An arginine stood on a helix at the middle of this site, with leucines to one side and a loop bearing neighbouring aspartates to the other. The target was a cation transporter from an unclassified Pseudoclavibacter, or possibly one domain of it, and the binder was an antibody Fv.

Target: MPMTSANTAPSRLRLILHVPDGLPEAAEVQRLRSAVDSLPGVSAAQVRTGHMQLDGTPVVTVDYSSVGPATPVDSLTGILAAIRSILDDRVESISVDQDPAK

Starting design: VH: EVQLQQSGAELVKPGASVKLSCKASGYTSNSSYTHWVKQRPGRGLEWIGRIYTAKGIAKYNEKFKSKATLTVDKPSSTAYMQLSSLTSEDSAVYYCARRSSKDGVAKEYWGQGTTLTVSS VL: QAVVTQESALTTSPGETVTLTCRSSTGAITILSIVNWVQEKPDHLFTGLIGGTILRSPGVPARFSGSLIGNKAALTITGAQTEDEAIYFCALAVNHSKVFGGGTKLTVL

Structure prediction before any mutation:
Amino acid sequence: MPMTSANTAPSRLRLILHVPDGLPEAAEVQRLRSAVDSLPGVSAAQVRTGHMQLDGTPVVTVDYSSVGPATPVDSLTGILAAIRSILDDRVESISVDQDPAK
Amino acid sequence: EVQLQQSGAELVKPGASVKLSCKASGYTSNSSYTHWVKQRPGRGLEWIGRIYTAKGIAKYNEKFKSKATLTVDKPSSTAYMQLSSLTSEDSAVYYCARRSSKDGVAKEYWGQGTTLTVSS
Amino acid sequence: QAVVTQESALTTSPGETVTLTCRSSTGAITILSIVNWVQEKPDHLFTGLIGGTILRSPGVPARFSGSLIGNKAALTITGAQTEDEAIYFCALAVNHSKVFGGGTKLTVL
């Protein structure tokens, strides 16, 4: 039976983690990437640092795709646990960046 | 194992200042915030502010910005809160709280509280 | 100016399931929101139960769970016990600050 869906859900999700007291160390970024990449249902994980364009707030972005029948939302609990384990309460807020139109 | 030990009760006169302490033990990292919270009977909990232990950078609830000053002494693993120009409205129990994380989901630990009484 | 609202009091019985809620005036609470649940027992004994809206802290009994119900955060106690009689606060991270709800007094009879 072919796997088809009547609904078009996003296949990739970007989380924006606000870290107002400074960017994490490169080692922490790599540990987060490794933890996210190892989660079931996750592929093509990228973790990057940057700053919000409007106000310069330091941010960490976590981008990932889903594998198989999973959606990116199915992996959120594991991703949030990894974020908390490595960055702890330095993350003040998390927002979702909608996948830009092609 | 993880513990926050706060300084003892204070009885002070209006107009004075007081410095409360919160000593951390069992923490393996300075990469977390120490939060300060005020509790008065019937008033619930009020967040005063936080200080990033690693860099000594503080942020405050606007209500407390002119009342409280947060500092940290890294060698002693002790956070401090100074309250200035004390009035009877500052009589409360004050808590410090700080998360600790080790290979898993973090837990927020709370100190035992310091009772401050401002009395003429 | 964010306001966080909780039930002022709830009564339950041992073995029953009870749910406490936490609502924000600034908008819907989502899985991405940062909501903490804290238990206060007599003599000012505070214990962190739930972090990050849904993440049960180490050592917290499995009967406690955090979730979302509609636009609110929820703390559910599945099979309440007499020692769960306490005041429960939620705290929401908003605008680089933290806002506590008024607290829910849970009575277990």

Every structure and every effect on binding described here was computed, not measured. Numbering runs sequentially along each chain. Binder residues are marked heavy or light, and unmarked residues belong to the target.

At the start, the heavy chain faced the charged loop residues D21, D88, D89 and R90, while the light chain covered the helix from T77 to R84 and the strand around I94. This design was the first running best.

The first mutant, heavy S32G with light L32V, was predicted to be tolerated, with no clear gain. Heavy position 32 only grazed the target either way. The smaller valine still rested on I94 and V96 and added L80, suggesting that this greasy patch accepted either aliphatic side chain. The starting design remained the running best.

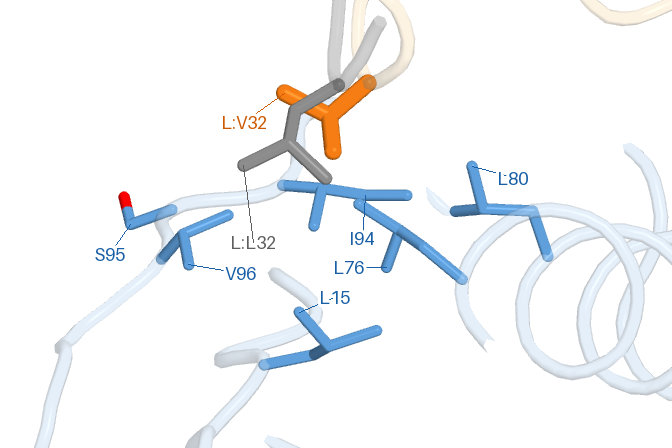
Light L32V near L80, I94 and V96, with the old side chain gray, the new one orange and target residues blue. In every panel, a dashed line is a polar contact in that particular model; the text counts only contacts that most of the models share.

Heavy R50T with light L55D was predicted to bind far worse. In CDR-H2, heavy R50 had formed salt bridges with D21 and E92, and in CDR-L2, light L55 had lain against A81 and R84. The mutant could not be placed reliably, so lost charge pairing and lost packing were both only possible causes.

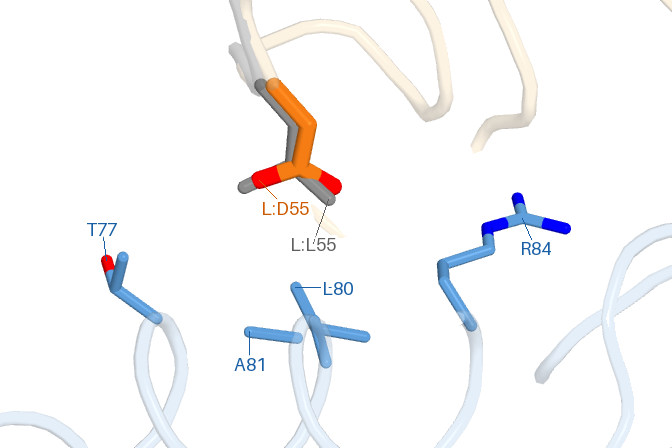
Light L55D laid onto the earlier pose, beside L80, A81 and R84.

Heavy S32Y with heavy R99G was expected to reduce affinity. Glycine in CDR-H3 gave up the arginine's salt bridge to D88 and its packing on D89, and the tyrosine found no lasting partner. Nearby heavy Y33 also lost a backbone hydrogen bond to D89. Either swap could have been responsible.

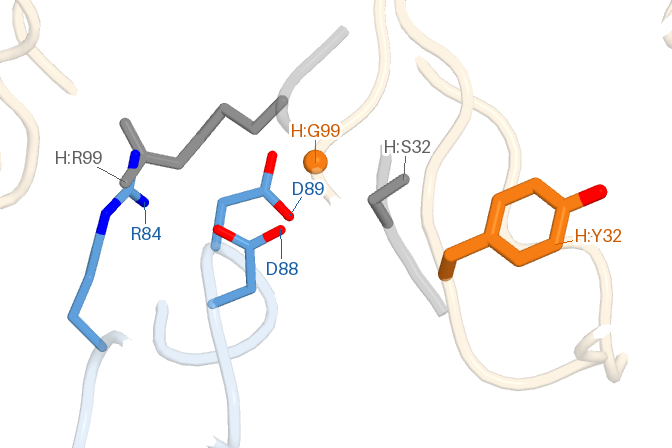
Heavy R99G and S32Y with R84, D88 and D89.

Light T53V with light L55F was predicted to be advantageous and became the running best. Light position 53 made no sustained contact before or after. The phenylalanine kept leucine's contacts with A81 and R84 and extended to T77 and L80. A broad ring covering more of the helix was the likely explanation, although the swaps were not tested separately.

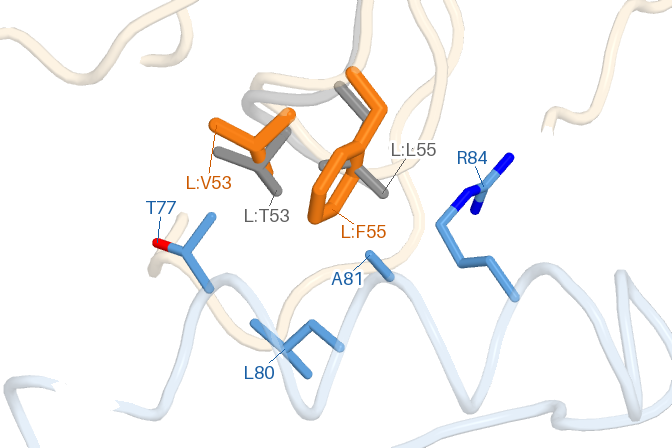
Light L55F and T53V with T77, L80, A81 and R84.

Predicted affinity was lower for heavy Y33F with light G52D. Without its hydroxyl, the CDR-H1 ring still packed on D21, D89 and R90 but no longer hydrogen-bonded to D21. The aspartate gained a salt bridge to R84, while light F55 lost contact with that arginine. A new charge pair evidently did not guarantee a net gain.

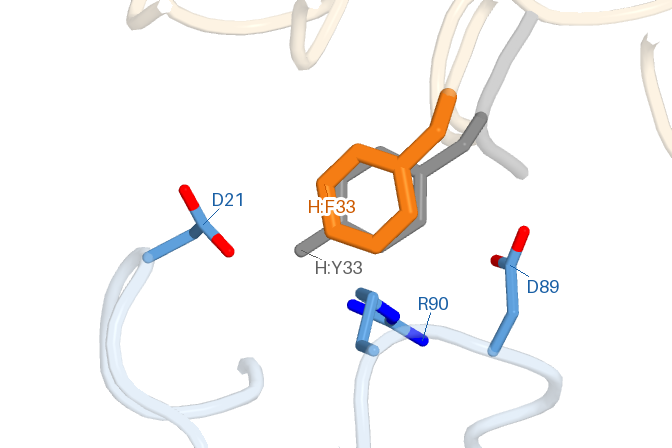
Heavy Y33F among D21, D89 and R90.

Heavy R99P with light G52N left predicted affinity about the same. Proline kept the packing on D88 and D89, losing the salt bridge but also a like-charge approach to R84. The asparagine hydrogen-bonded to R84, and heavy S101 bonded to D88 and the S85 backbone, perhaps in compensation. Neither swap was kept.

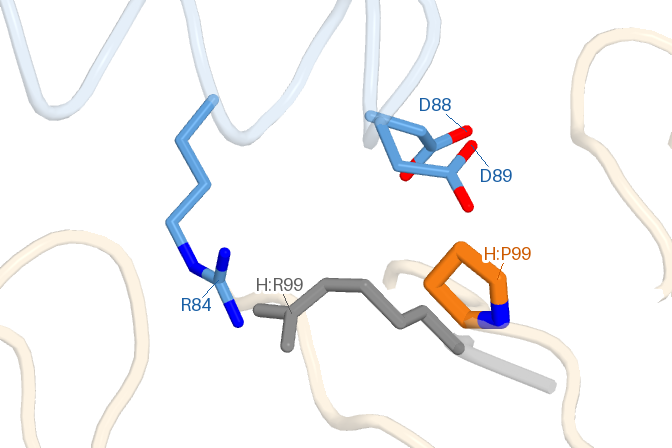
Heavy R99P beside R84, D88 and D89.

A mutant combining heavy S32D, light L32D and light G51E was predicted to be severely damaging. No dependable binding arrangement emerged. Judging from the earlier structure, one carboxylate replaced a CDR-L1 leucine nestled against L76, L80 and I94, another arrived near the acidic D88 and D89, and the framework glutamate lay near R84. Burial of charge and repulsion were both plausible costs.

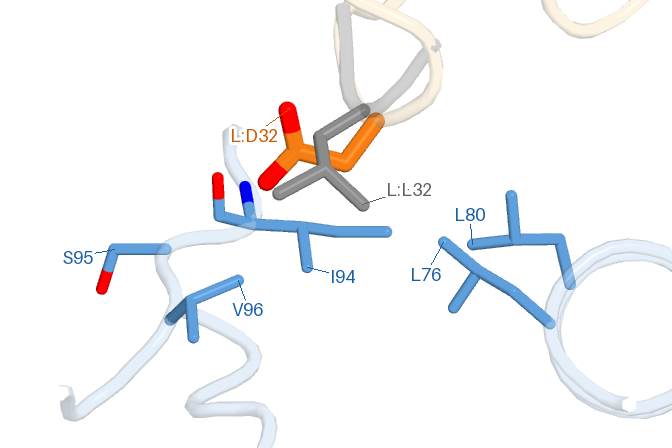
Light L32D laid onto the earlier pose, near L76, L80, I94 and V96.

The calculation was indifferent to heavy Y52L with heavy I57H. The tyrosine's hydrogen bond and packing with R90 disappeared, and both new residues merely brushed D21. These CDR-H2 contacts with R90 therefore seemed dispensable, and the running best stood.

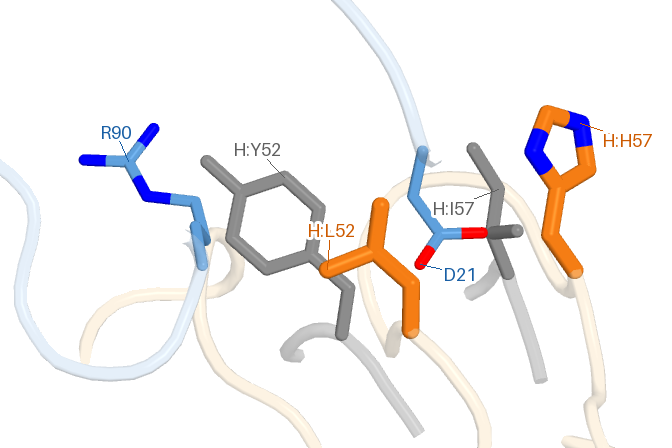
Heavy Y52L and I57H near D21 and R90.

Light F55D with light A93R was predicted to bind about as well as the running best, and was not adopted. The aspartate surrendered most of the ring's packing but paired with R84. In CDR-L3, arginine reached D89 and the V91 backbone, where alanine had only skimmed E92. These polar gains may have offset the lost packing. The result also hinted that heavy R50T had contributed to the earlier large drop involving light D55.

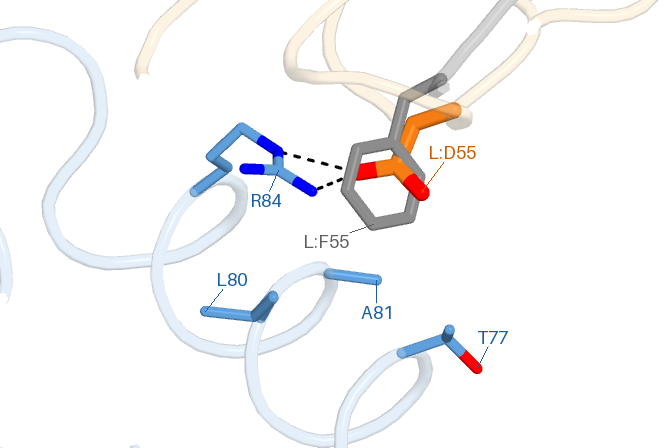
Light F55D facing T77, L80, A81 and R84.

Heavy I57L with light F55R was disfavored by the calculation. The leucine settled against D21, but the arginine held only A81, through packing and a hydrogen bond to its backbone. Light I54 also left T77. Reduced coverage of the helix was the likelier cost, and a positive side chain could not pair with R84 as aspartate had.

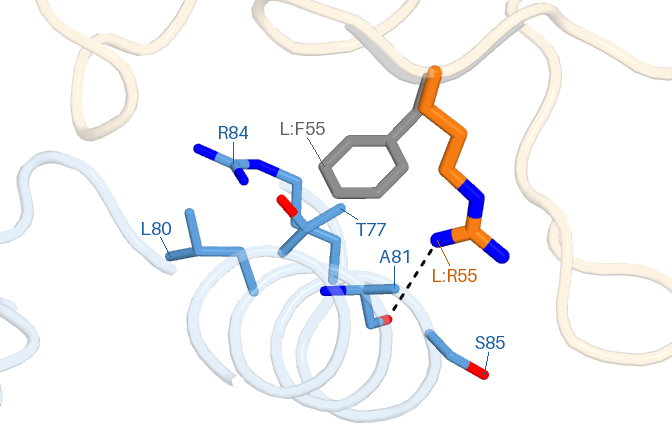
Light F55R with T77, L80, A81, R84 and S85.

Light A93R with light S97Q was expected to enhance affinity, and both swaps entered the running best. The arginine formed a salt bridge with D89 and a hydrogen bond to its backbone, while the glutamine made no regular contact where serine had grazed E92. Heavy K55 regained a bond to the D21 backbone. Reaching the acidic loop probably helped, this time with light F55 still in place.

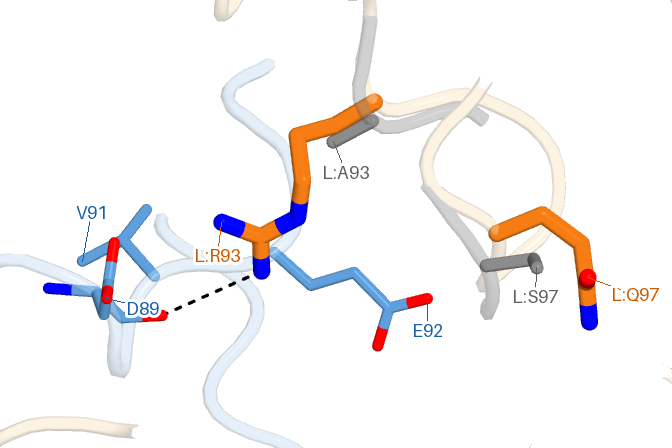
Light A93R and S97Q near D89, V91 and E92.

For light I31M with light F55V, predicted affinity was lower. Methionine packed on L80 just as isoleucine had, whereas valine touched A81 but lost T77, L80 and R84. This suggested that being hydrophobic was not enough at light position 55, and that reach mattered too.

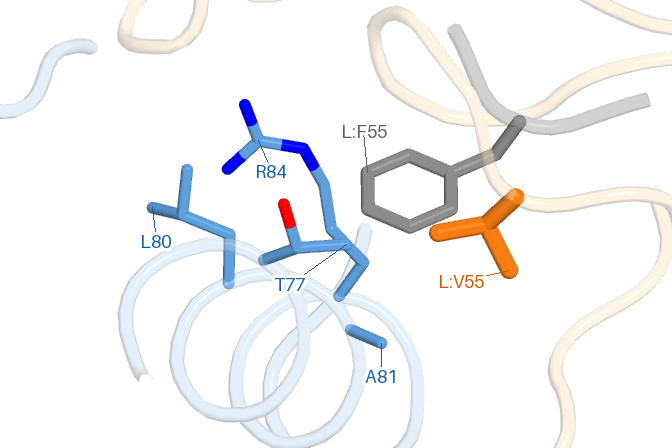
Light F55V beside T77, L80, A81 and R84.

Heavy Y33S with heavy Y52T was predicted to be tolerated, leaving the running best unchanged. Removing both rings cost their packing on R90 and the hydroxyl bond to D21. However, serine bonded to D89 through backbone, and the threonine and heavy I57 packed on D21. Aromatic bulk seemed optional here.

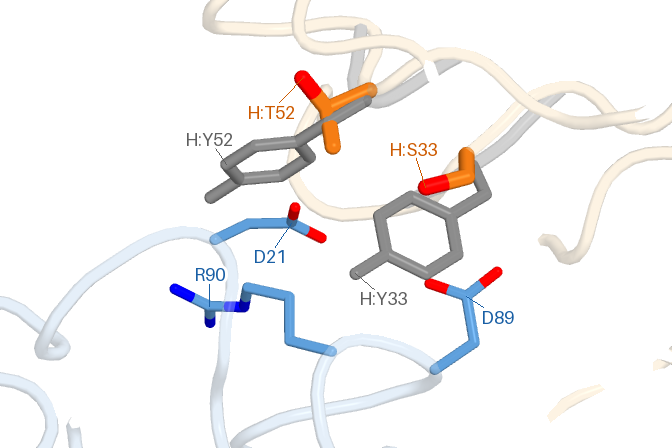
Heavy Y33S and Y52T with D21, D89 and R90.

Heavy Y33R with heavy G104L was likewise neutral in the calculation and was not kept. The arginine preserved tyrosine's packing and formed a salt bridge with D21, but light R93 lost its own to D89, so the changes may have cancelled. The leucine found no stable contact where glycine had brushed S85.

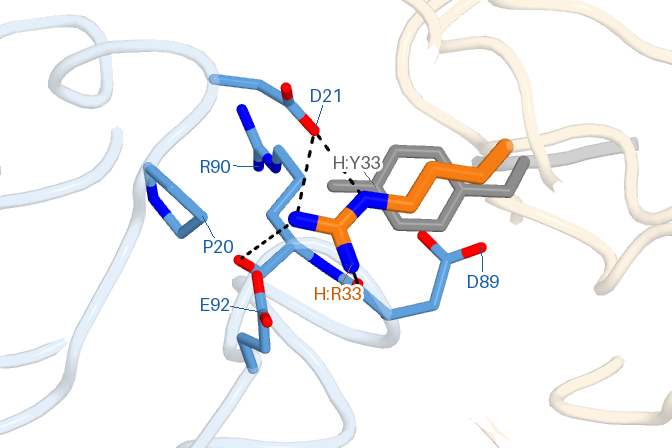
Heavy Y33R near D21, D89, R90 and E92.

Predicted affinity hardly moved with heavy S31W and light G51W. The heavy tryptophan failed to engage E28 or R90, which serine had grazed, while the light one leaned on R84. The added bulk brought no clear benefit, and neither swap was retained.

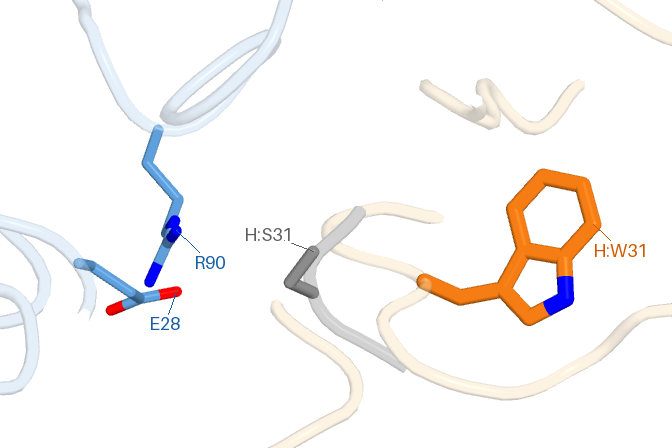
Heavy S31W near E28 and R90.

Heavy S31K, Y33H and A106Q together were predicted to bind better and gave a new running best. The lysine formed salt bridges with E25 and E28, despite approaching the positive R90. Histidine kept a hydrogen bond to D21 and added a backbone bond to D89. Glutamine packed on R84 and bonded to its backbone, where alanine had made no real contact. These gains apparently outweighed the loss of light R93's salt bridge, though no single swap could be credited.

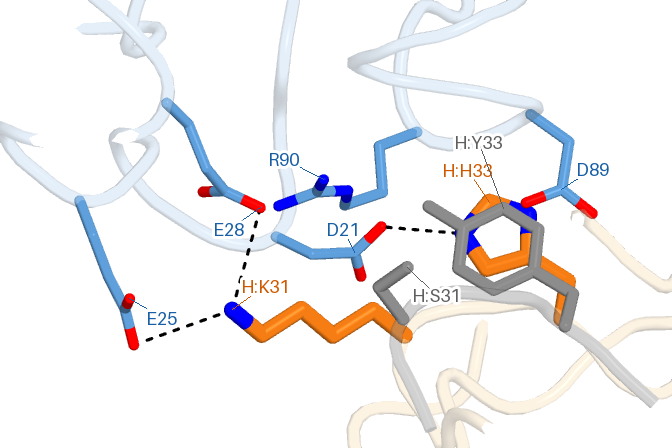
Heavy Y33H and S31K with D21, E25, E28, D89 and R90.

Heavy R99G with heavy Q106E was predicted to be tolerated but no improvement. Glycine again lost the D88 salt bridge, and glutamate paired with R84 while sitting near the like-charged D88 and D89. Light H96 gained contacts with E92. Unlike its earlier pairing with heavy S32Y, the glycine came with no evident penalty, so heavy R99 seemed replaceable in some settings.

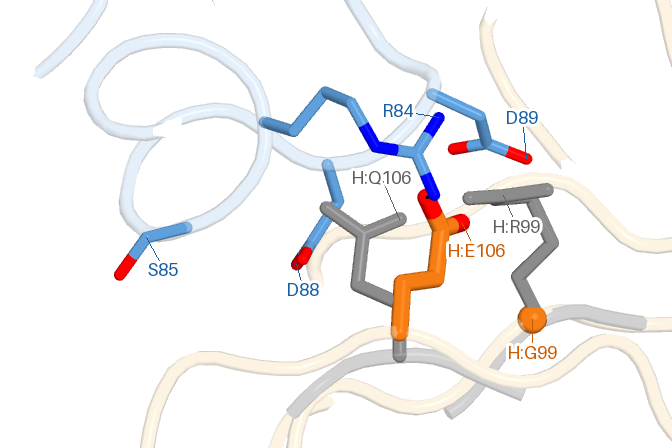
Heavy Q106E and R99G among R84, S85, D88 and D89.

The best design overall carried heavy S31K, Y33H and A106Q with light T53V, L55F, A93R and S97Q. It was predicted to bind far better than the start, with a confidently modelled interface.

Final design: VH: EVQLQQSGAELVKPGASVKLSCKASGYTSNKSHTHWVKQRPGRGLEWIGRIYTAKGIAKYNEKFKSKATLTVDKPSSTAYMQLSSLTSEDSAVYYCARRSSKDGVQKEYWGQGTTLTVSS VL: QAVVTQESALTTSPGETVTLTCRSSTGAITILSIVNWVQEKPDHLFTGLIGGVIFRSPGVPARFSGSLIGNKAALTITGAQTEDEAIYFCALRVNHQKVFGGGTKLTVL

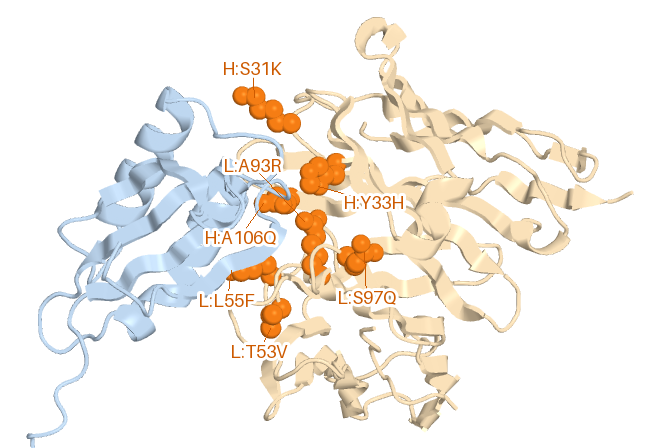
The whole final complex, target pale blue and binder pale orange, with side chains that differ from the start as orange spheres.

The predictions favored a nonpolar light-chain surface over the helix and strand: a broad ring at light 55 across T77, L80, A81 and R84, and aliphatic side chains at light 31 and 32 against L80 and I94. Around the acidic residues they favored long positive side chains, with heavy R50 between D21 and E92, light R93 toward D89, and heavy K31 toward E25 and E28. Polar residues suited heavy 33, beside D21 and D89, and heavy 106, beside R84, while heavy 52 and 99 were more permissive.

Because swaps always came in groups, the warnings remained inferences. The calculations argued against valine or arginine at light 55, a carboxylate at light 32, removal of heavy R50, and phenylalanine at heavy 33 combined with aspartate at light 52. Acidic side chains paired readily with R84, but none of the mutants that made such a pair improved predicted binding.